# Side-chain choices for a minibinder against a Stenotrophomonas BLUF protein

The starting design is a 90-residue helical minibinder that lays its first helix across a BLUF domain-containing protein from an unclassified Stenotrophomonas, with support from helices 2 and 4.

Target sequence: MPIRAIAYTSSASPGLSLASVQDFVRKAAAFNMQAGVTGVLLSDGERFFQYIEGPEDGLSVAFARVIHSEAHTDIIELGRARTGGRHFPYWSMRVLSTDERDISKLVASAWDSFALRPVREEQTLPTGVEELSQIVLPHVMGGLSISVPSQP

Starting design: SFMEELMDIMDILQLFKYYLLYKVGDEKLAKDVKKLIKELEKAGDNKKKIRKVIKKLKKAKKREEAKGKKGAKSAFIIQKIIEILEKLAQ

Modelled complex:
């Protein structure tokens, strides 16, 4: 089954409480699970970065819900492409707290391809998926993270 | 829940596989990790099968430790994964 992905950034809506953010994220994770969508959400407190992946139909509906959500504004799509497979196949939505430098690095990354590349290829800058993987791994291994419970 | 924690570990292993392939260039260990992810997926909540995966991870950790500094980060990541799986398999 072909898997597509979307990466985007947005500004968190002013006045959102922590409880409201947690509730929004929980509802989005439940929808993503039903739609066969997996991915990660990073927050620095002012912006969101999200990478989502899944089959075309589920991904399209999930992103339409993103576009119409009142939790954020100023949505900027960084990229959209086929991925060749899932990068986060088991997380319906993994939520992490990060700092603004990490989101800025992701915005500056190349999102025209979501394929992983071999180590033997030379490239001056990491791709978005490579940068995302490097940011996420230390957060989940012992750094600060915000986990949202999801039910399979 | 048990399954949520297991799925969390499988995605951590997926990220570790990416690190091995695209930062370290260790294709053999990455293939081993890929197989371990599949074994965990098939294991589900079967603690006996999870303990078999833990045993394989302990062997992989020892091999990475034998590489000295070159294998130290991989051994650290493997150890953290072992700790979480051991709690799950209790």
């Amino acid at each position: 089954m072909p898997i597509r992905a979307i990466a985007y950034t947005s500004s968190a809506s002013p006045g959102l409480s922590l409880a409201s953010v947690q509730d929004f994220v929980r509802k989005a994770a439940a929808f993503n699970m039903q739609a066969g969508v997996t991915g990660v959400l990073l927050s620095d407190g002012e912006r969101f970065f999200q990478y989502i992946e899944g089959p075309e139909d589920g991904l399209s509906v999930a992103f339409a819900r993103v576009i119409h959500s009142e939790a954020h504004t100023d949505i900027i799509e960084l990229g959209r492409a086929r991925t060749g497979g899932r990068h986060f196949p088991y997380w319906s939505m993994r939520v992490l707290s990060t700092d603004e430098r990490d989101i800025s690095k992701l915005v500056a990354s190349a999102w025209d391809s979501f394929a992983l590349r071999p180590v033997r290829e030379e490239q001056t800058l990491p791709t978005g998926v490579e940068e995302l993987s490097q940011i996420v791994l230390p957060h989940v291994m012992g750094g600060l993270s915000i986990s949202v419970p999801s039910q399979p | 829940s048990f399954m949520e924690e297991l799925m969390d570990i499988m995605d951590i292993l997926q990220l570790f596989k990416y690190y091995l392939l695209y930062k370290v260039g260790d294709e053999k260990l990455a293939k081993d990790v890929k197989k371990l992810i599949k074994e965990l997926e098939k294991a589900g909540d079967n603690k006996k099968k999870i303990r078999k995966v833990i045993k394989k991870l302990k062997k992989a950790k020892k091999r990475e430790e034998a590489k000295g500094k070159k294998g130290a980060k991989s051994a650290f990541i493997i150890q953290k994964i072992i700790e979480i799986l051991e709690k799950l398999a209790q």

Helix 1 runs between the target's Arg86–Trp91 loop and a target helix bearing Val136, Leu137, Val140 and Met141. Residues cited here with numbers below 86 are the binder's, and the rest are the target's. However believable, the structures and binding effects are all computed, not measured. Each variant is built on and compared with the incumbent, the best design so far.

## Helix 1 and its surroundings

What happens with Y18R in helix 1 and E41G in helix 2?

Result: Predicted affinity holds steady. Arg18 keeps the tyrosine's packing and hydrogen bond with target His87, but loses the bond to the Arg86 backbone and the contact with Leu116. Glu41 only grazes target Tyr90, so glycine has little contact to give up.

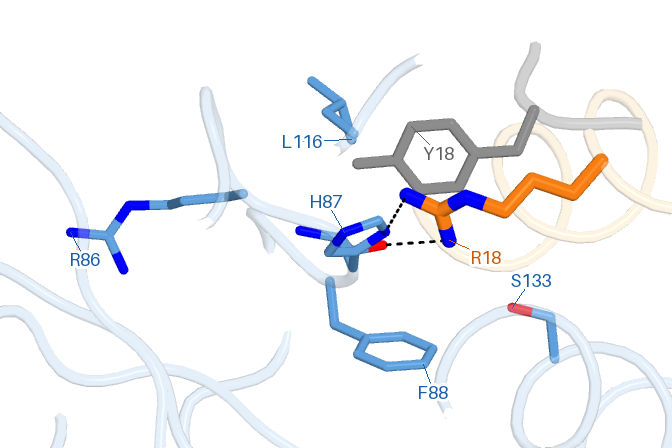
Y18R beside target Arg86, His87 and Leu116, with the old side chain gray, the new one orange and target residues blue. Here and below, any dashes link polar atoms that lie close in one sampled model; a bond that most other predictions lack is treated as absent in the text.

How does D8A, early in helix 1, fare?

Result: It ranks far worse. Asp8 hydrogen-bonds to target Trp91 and forms a salt bridge with Arg94. Alanine's methyl group can do neither, which may be why this variant cannot be placed reliably on the target.

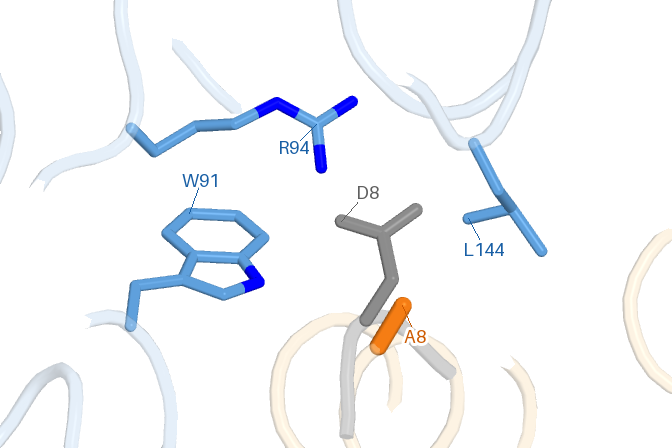
D8A with target Trp91, Arg94 and Leu144.

What about the neighboring replacements D11E and I12V?

Result: The ranking hardly moves. Like aspartate, Glu11 rests against target Phe88, Tyr90 and Trp91, but it keeps the hydrogen bond to the Tyr90 backbone without the one to Trp91. Val12 stays on Val140 and trades Met141 for Leu144, which binder Ile84 also reaches. Gains and losses may cancel.

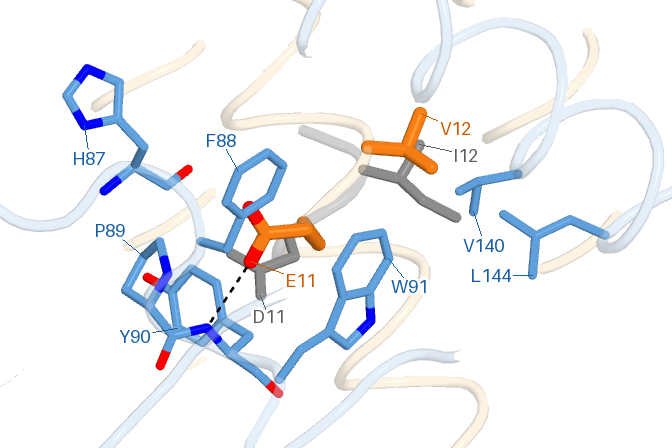
D11E and I12V with target Tyr90, Trp91, Val140 and Leu144.

What does E27M do in helix 2?

Result: It is expected to make little difference. Neither side chain has a lasting contact with the target. Binder Tyr22 shifts from Leu116 and Arg117 to Gln134 at no apparent cost.

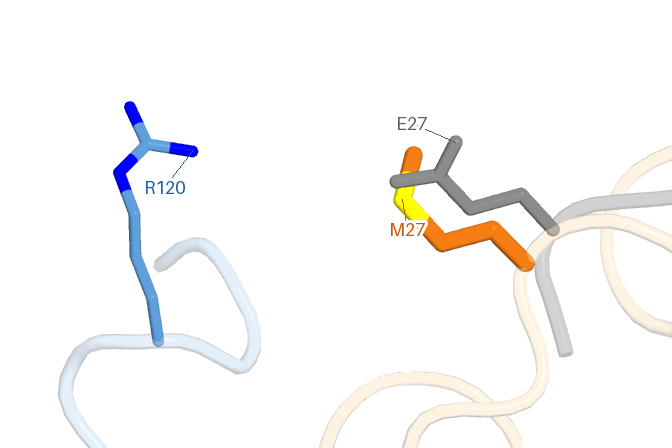
E27M with target Arg120.

How does M10Y compare, back in helix 1?

Result: Predicted affinity falls. Both side chains lie against target Tyr90, so the contacts alone do not explain the drop. Flexible methionine may fit that ring more easily than a rigid aromatic group does.

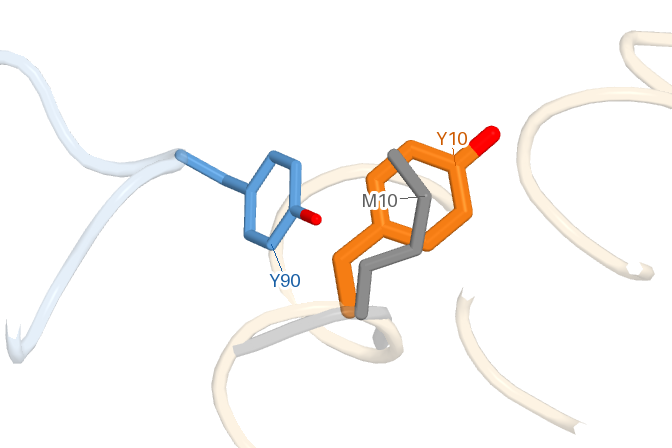
M10Y beside target Tyr90.

What follows from L15F, midway along helix 1?

Result: The replacement is expected to hurt badly. Leu15 nestles between the target's loop and helix, among Phe88, Trp91, Ser133, Val136 and Leu137. Phenylalanine yields no dependable model of the complex, suggesting that the hollow cannot hold its ring.

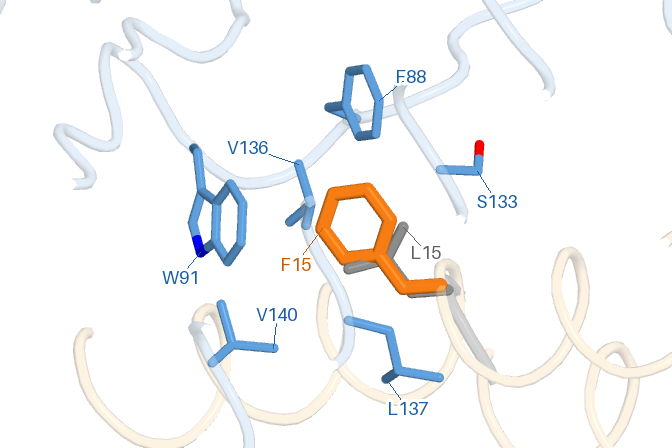
L15F among target Phe88, Trp91, Val136 and Leu137.

And L15W at the same position?

Result: This too ranks far worse, with no trustworthy placement. Tryptophan is hydrophobic but larger still, which supports the inference that size and shape matter in the space leucine fills.

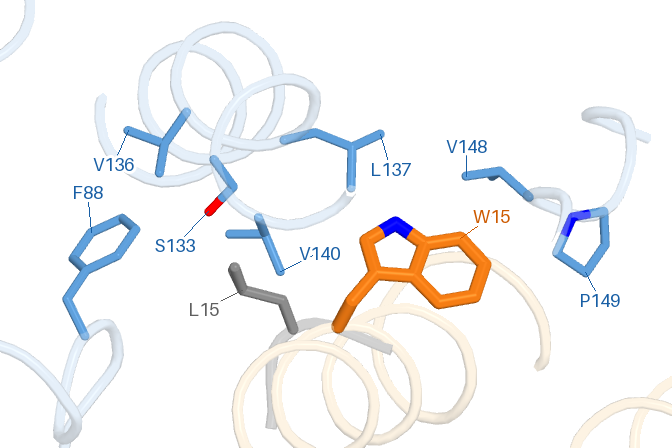
L15W among target Phe88, Val136, Leu137 and Val140.

What is the effect of D8L?

Result: Predicted affinity drops. Leu8 touches target Trp91 and Leu144, and binder Asp11 picks up a hydrogen bond to Trp91. These apparently fall short of replacing Asp8's hydrogen bond and its charge pairing with Arg94.

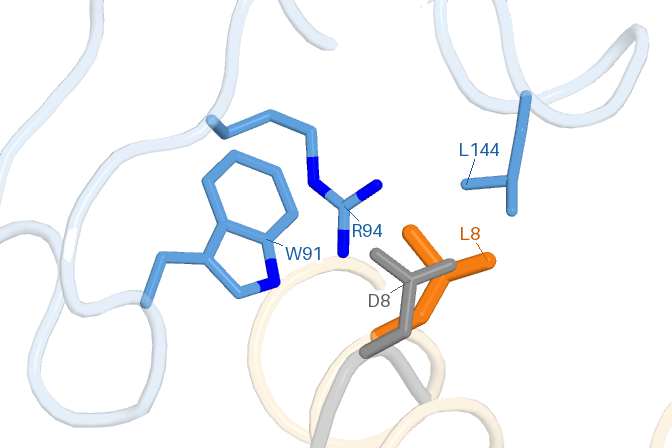
D8L with target Trp91, Arg94 and Leu144.

Where does Y19V, later in helix 1, rank?

Result: It comes out about level, and the starting design remains the incumbent. Tyr19 only brushes target Leu137, whereas valine settles against it. Meanwhile, binder Tyr18 loses its bond to the His87 backbone.

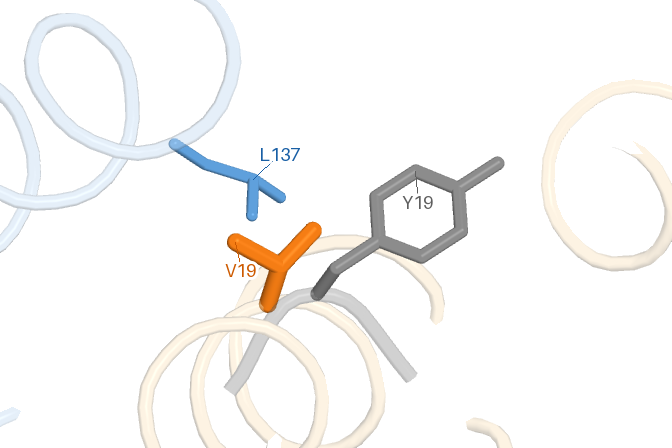
Y19V beside target Leu137.

## Along the target's His87–Trp91 loop

What do D11Q and Y18I do together?

Result: Predicted affinity rises sharply, and both replacements pass into the new incumbent. Gln11 keeps the aspartate's packing but bonds to the backbone of target His87 and Tyr90 instead of Tyr90 and Trp91. Ile18 still touches His87 and Leu116, without tyrosine's hydrogen bonds. An amide can both donate and accept hydrogen bonds, which may suit this loop, but the pair does not reveal each replacement's share.

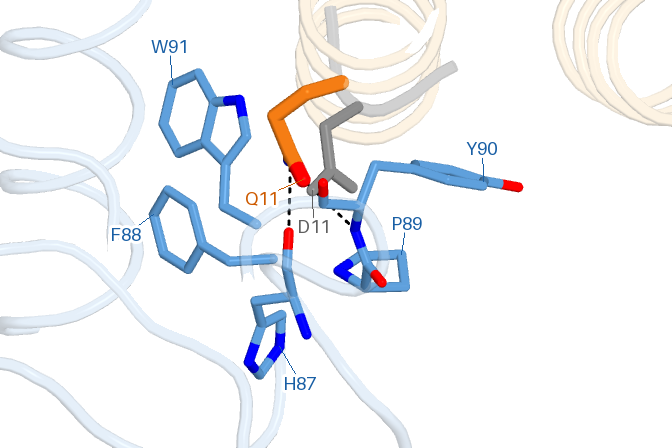
D11Q along target His87, Phe88, Tyr90 and Trp91.

How does S1A, at the binder's tip, fare with Q11E?

Result: The pair ranks far worse. Position 1 stays clear of the target either way, making Glu11 the likelier cause. Glutamate has nearly glutamine's shape, but it is charged and lacks the amide donor, and the bond to the target His87 backbone disappears.

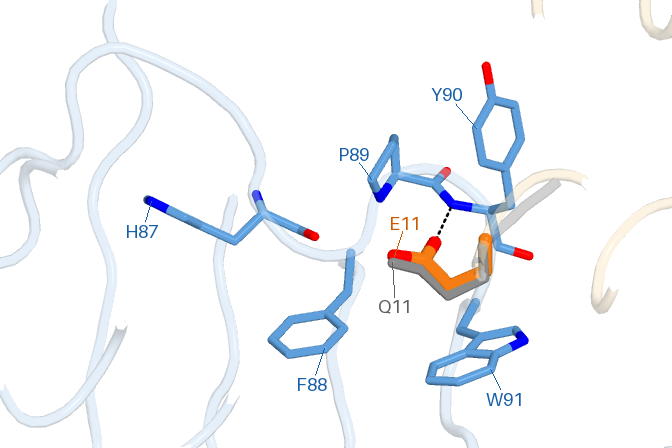
Q11E along target His87, Phe88, Tyr90 and Trp91.

## The edge near target Leu116 and Glu130, and the adjoining loop

What comes of Y22R, near the end of helix 1?

Result: Predicted affinity is essentially unchanged. Tyr22 skims target Arg117 and Val119. Arg22 lies against Leu116, bonds to the Arg117 backbone and forms a salt bridge with Glu130, which binder Lys23 now pairs with too. Repulsion from the nearby positive charge of Arg117 may offset these gains.

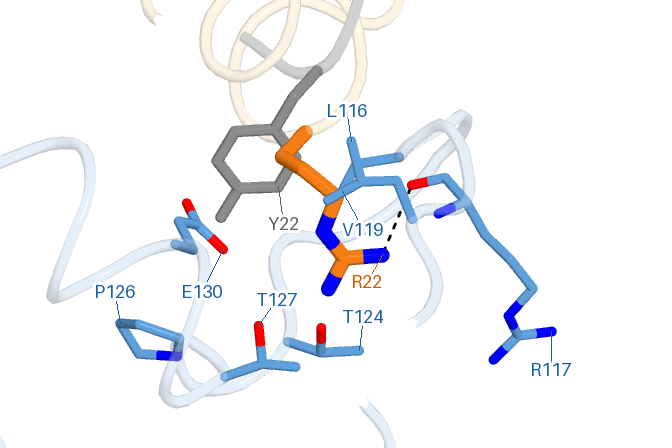
Y22R with target Leu116, Arg117 and Glu130.

What if I18V and I37V shorten side chains in helices 1 and 2?

Result: The variant ranks alongside the incumbent. Val18 exchanges target His87 and Leu116 for Ser133, while Val37 retains the contact with Tyr90. Both sites seem to tolerate a smaller branched residue, at least together.

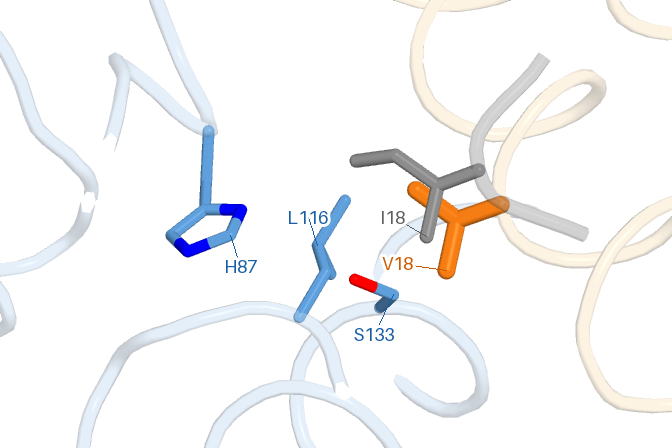
I18V with target His87, Leu116 and Ser133.

How do two acidic replacements, Q14D and Y22E, compare?

Result: They are expected to hurt considerably. Asp14 touches target Pro89 and Tyr90 but lacks the hydrogen bond that the incumbent's longer Gln14 makes to the Arg86 backbone. Glu22 brings a negative charge close to target Glu130. Either change, or both, could account for the loss.

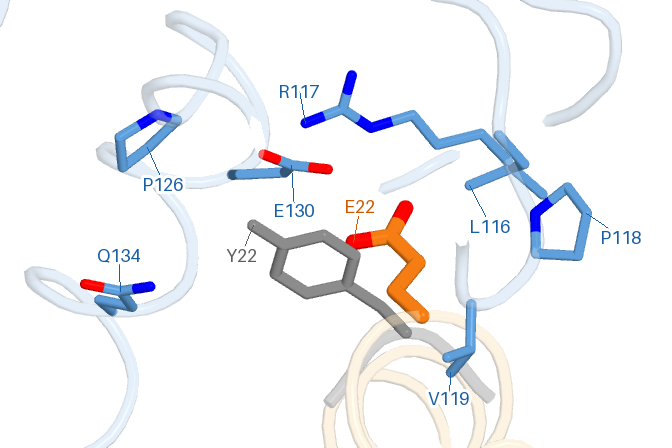
Y22E with target Arg117, Val119 and Glu130.

What happens with Q11R?

Result: Predicted affinity falls steeply. Arg11 keeps the bond to the target Tyr90 backbone but loses His87 and Phe88, and its positive charge approaches Arg94. Binder Asp8 also loses its hydrogen bond to Trp91, so repulsion and disturbed bonding probably both contribute.

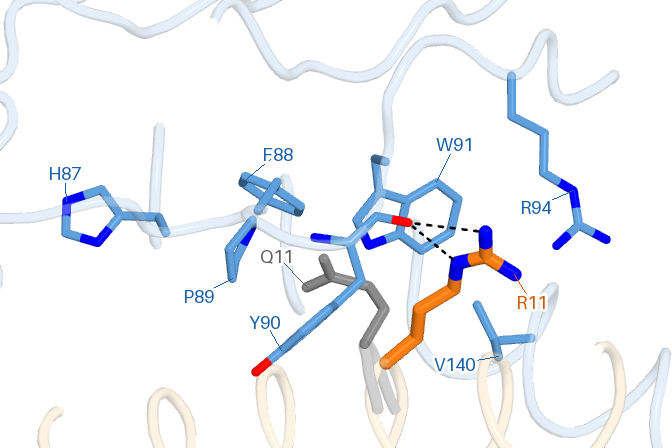
Q11R with target His87, Tyr90, Trp91 and Arg94.

What is the effect of Y22T?

Result: It ranks better and becomes the incumbent. Where tyrosine makes only glancing contact, the compact threonine fits against target Leu116 and Glu130. Being neutral, it plausibly gains this packing without the repulsion that arginine meets from Arg117, or glutamate from Glu130.

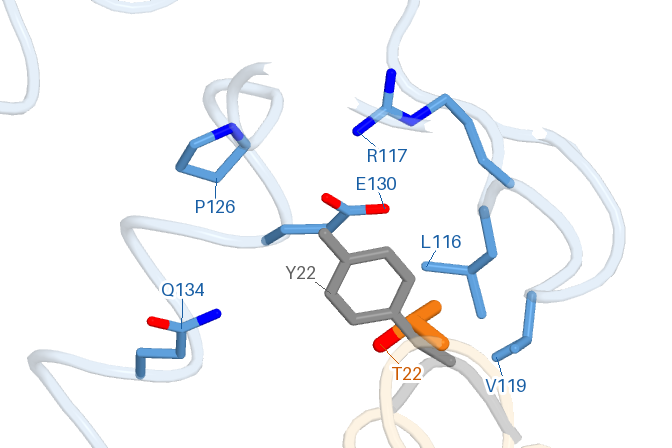
Y22T with target Leu116, Arg117 and Glu130.

## Toward the two ends of helix 1

How does the pair D8F and K23R fare?

Result: Predicted affinity declines. Phe8 lies against target Trp91, Arg94 and Val140 but gives up aspartate's hydrogen bond and salt bridge. Arg23 bonds to Gln134, which lysine only grazes. Given the other replacements of Asp8, that position is the more probable source of the loss.

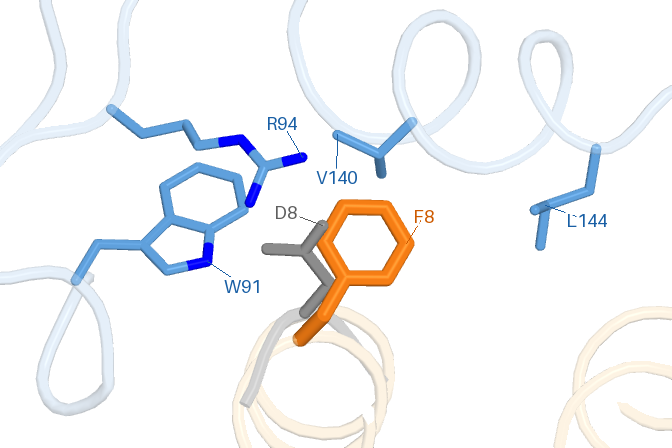
D8F with target Trp91, Arg94 and Val140.

And K23L on its own?

Result: No real change is predicted. Leucine turns lysine's faint contacts with target Val119 and Gln134 into packing against Gln134, with no evident benefit, so Lys23 stays.

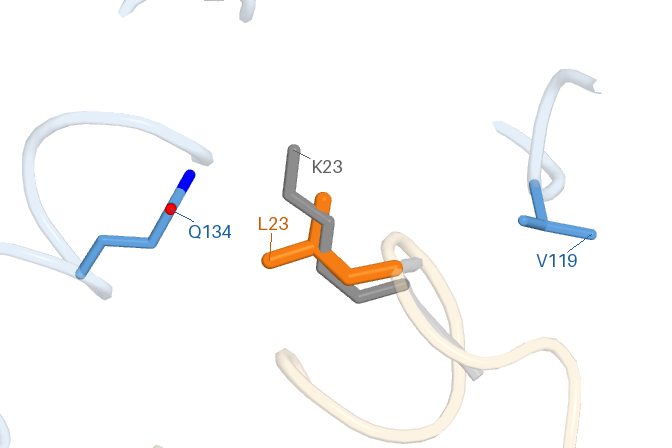
K23L with target Val119 and Gln134.

## What this target wants from a binder

The best design overall carries D11Q, Y18I and Y22T, and it ranks far better than the start.

Final design: SFMEELMDIMQILQLFKIYLLTKVGDEKLAKDVKKLIKELEKAGDNKKKIRKVIKKLKKAKKREEAKGKKGAKSAFIIQKIIEILEKLAQ

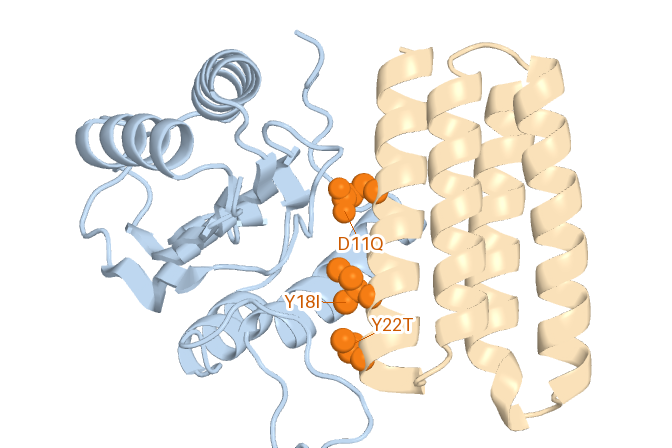
The final complex, with the target pale blue, the binder pale orange and the side chains that differ from the start as orange spheres.

The predictions favor an interface carried by helix 1, with polar side chains matched to the target's loop. Asp8 pairs with Arg94 and Trp91, Gln11 offers a neutral amide to the backbone of His87 and Tyr90, and Gln14 reaches the Arg86 backbone.

For packing, they favor moderate sizes: leucine at 15, methionine over tyrosine at 10, a branched aliphatic residue at 12 and 18, and small, uncharged threonine at 22. Binder Ile37 and Glu41 support the contact with target Tyr90, and Ile77 meets Met141. Positions 19, 23 and 27 appear tolerant of the single replacements tried.

They disfavor nonpolar residues at 8, large rings at 15, either charge at 11, and acids at 14 and 22 together. Extra contacts alone, even a salt bridge, do not guarantee higher predicted affinity.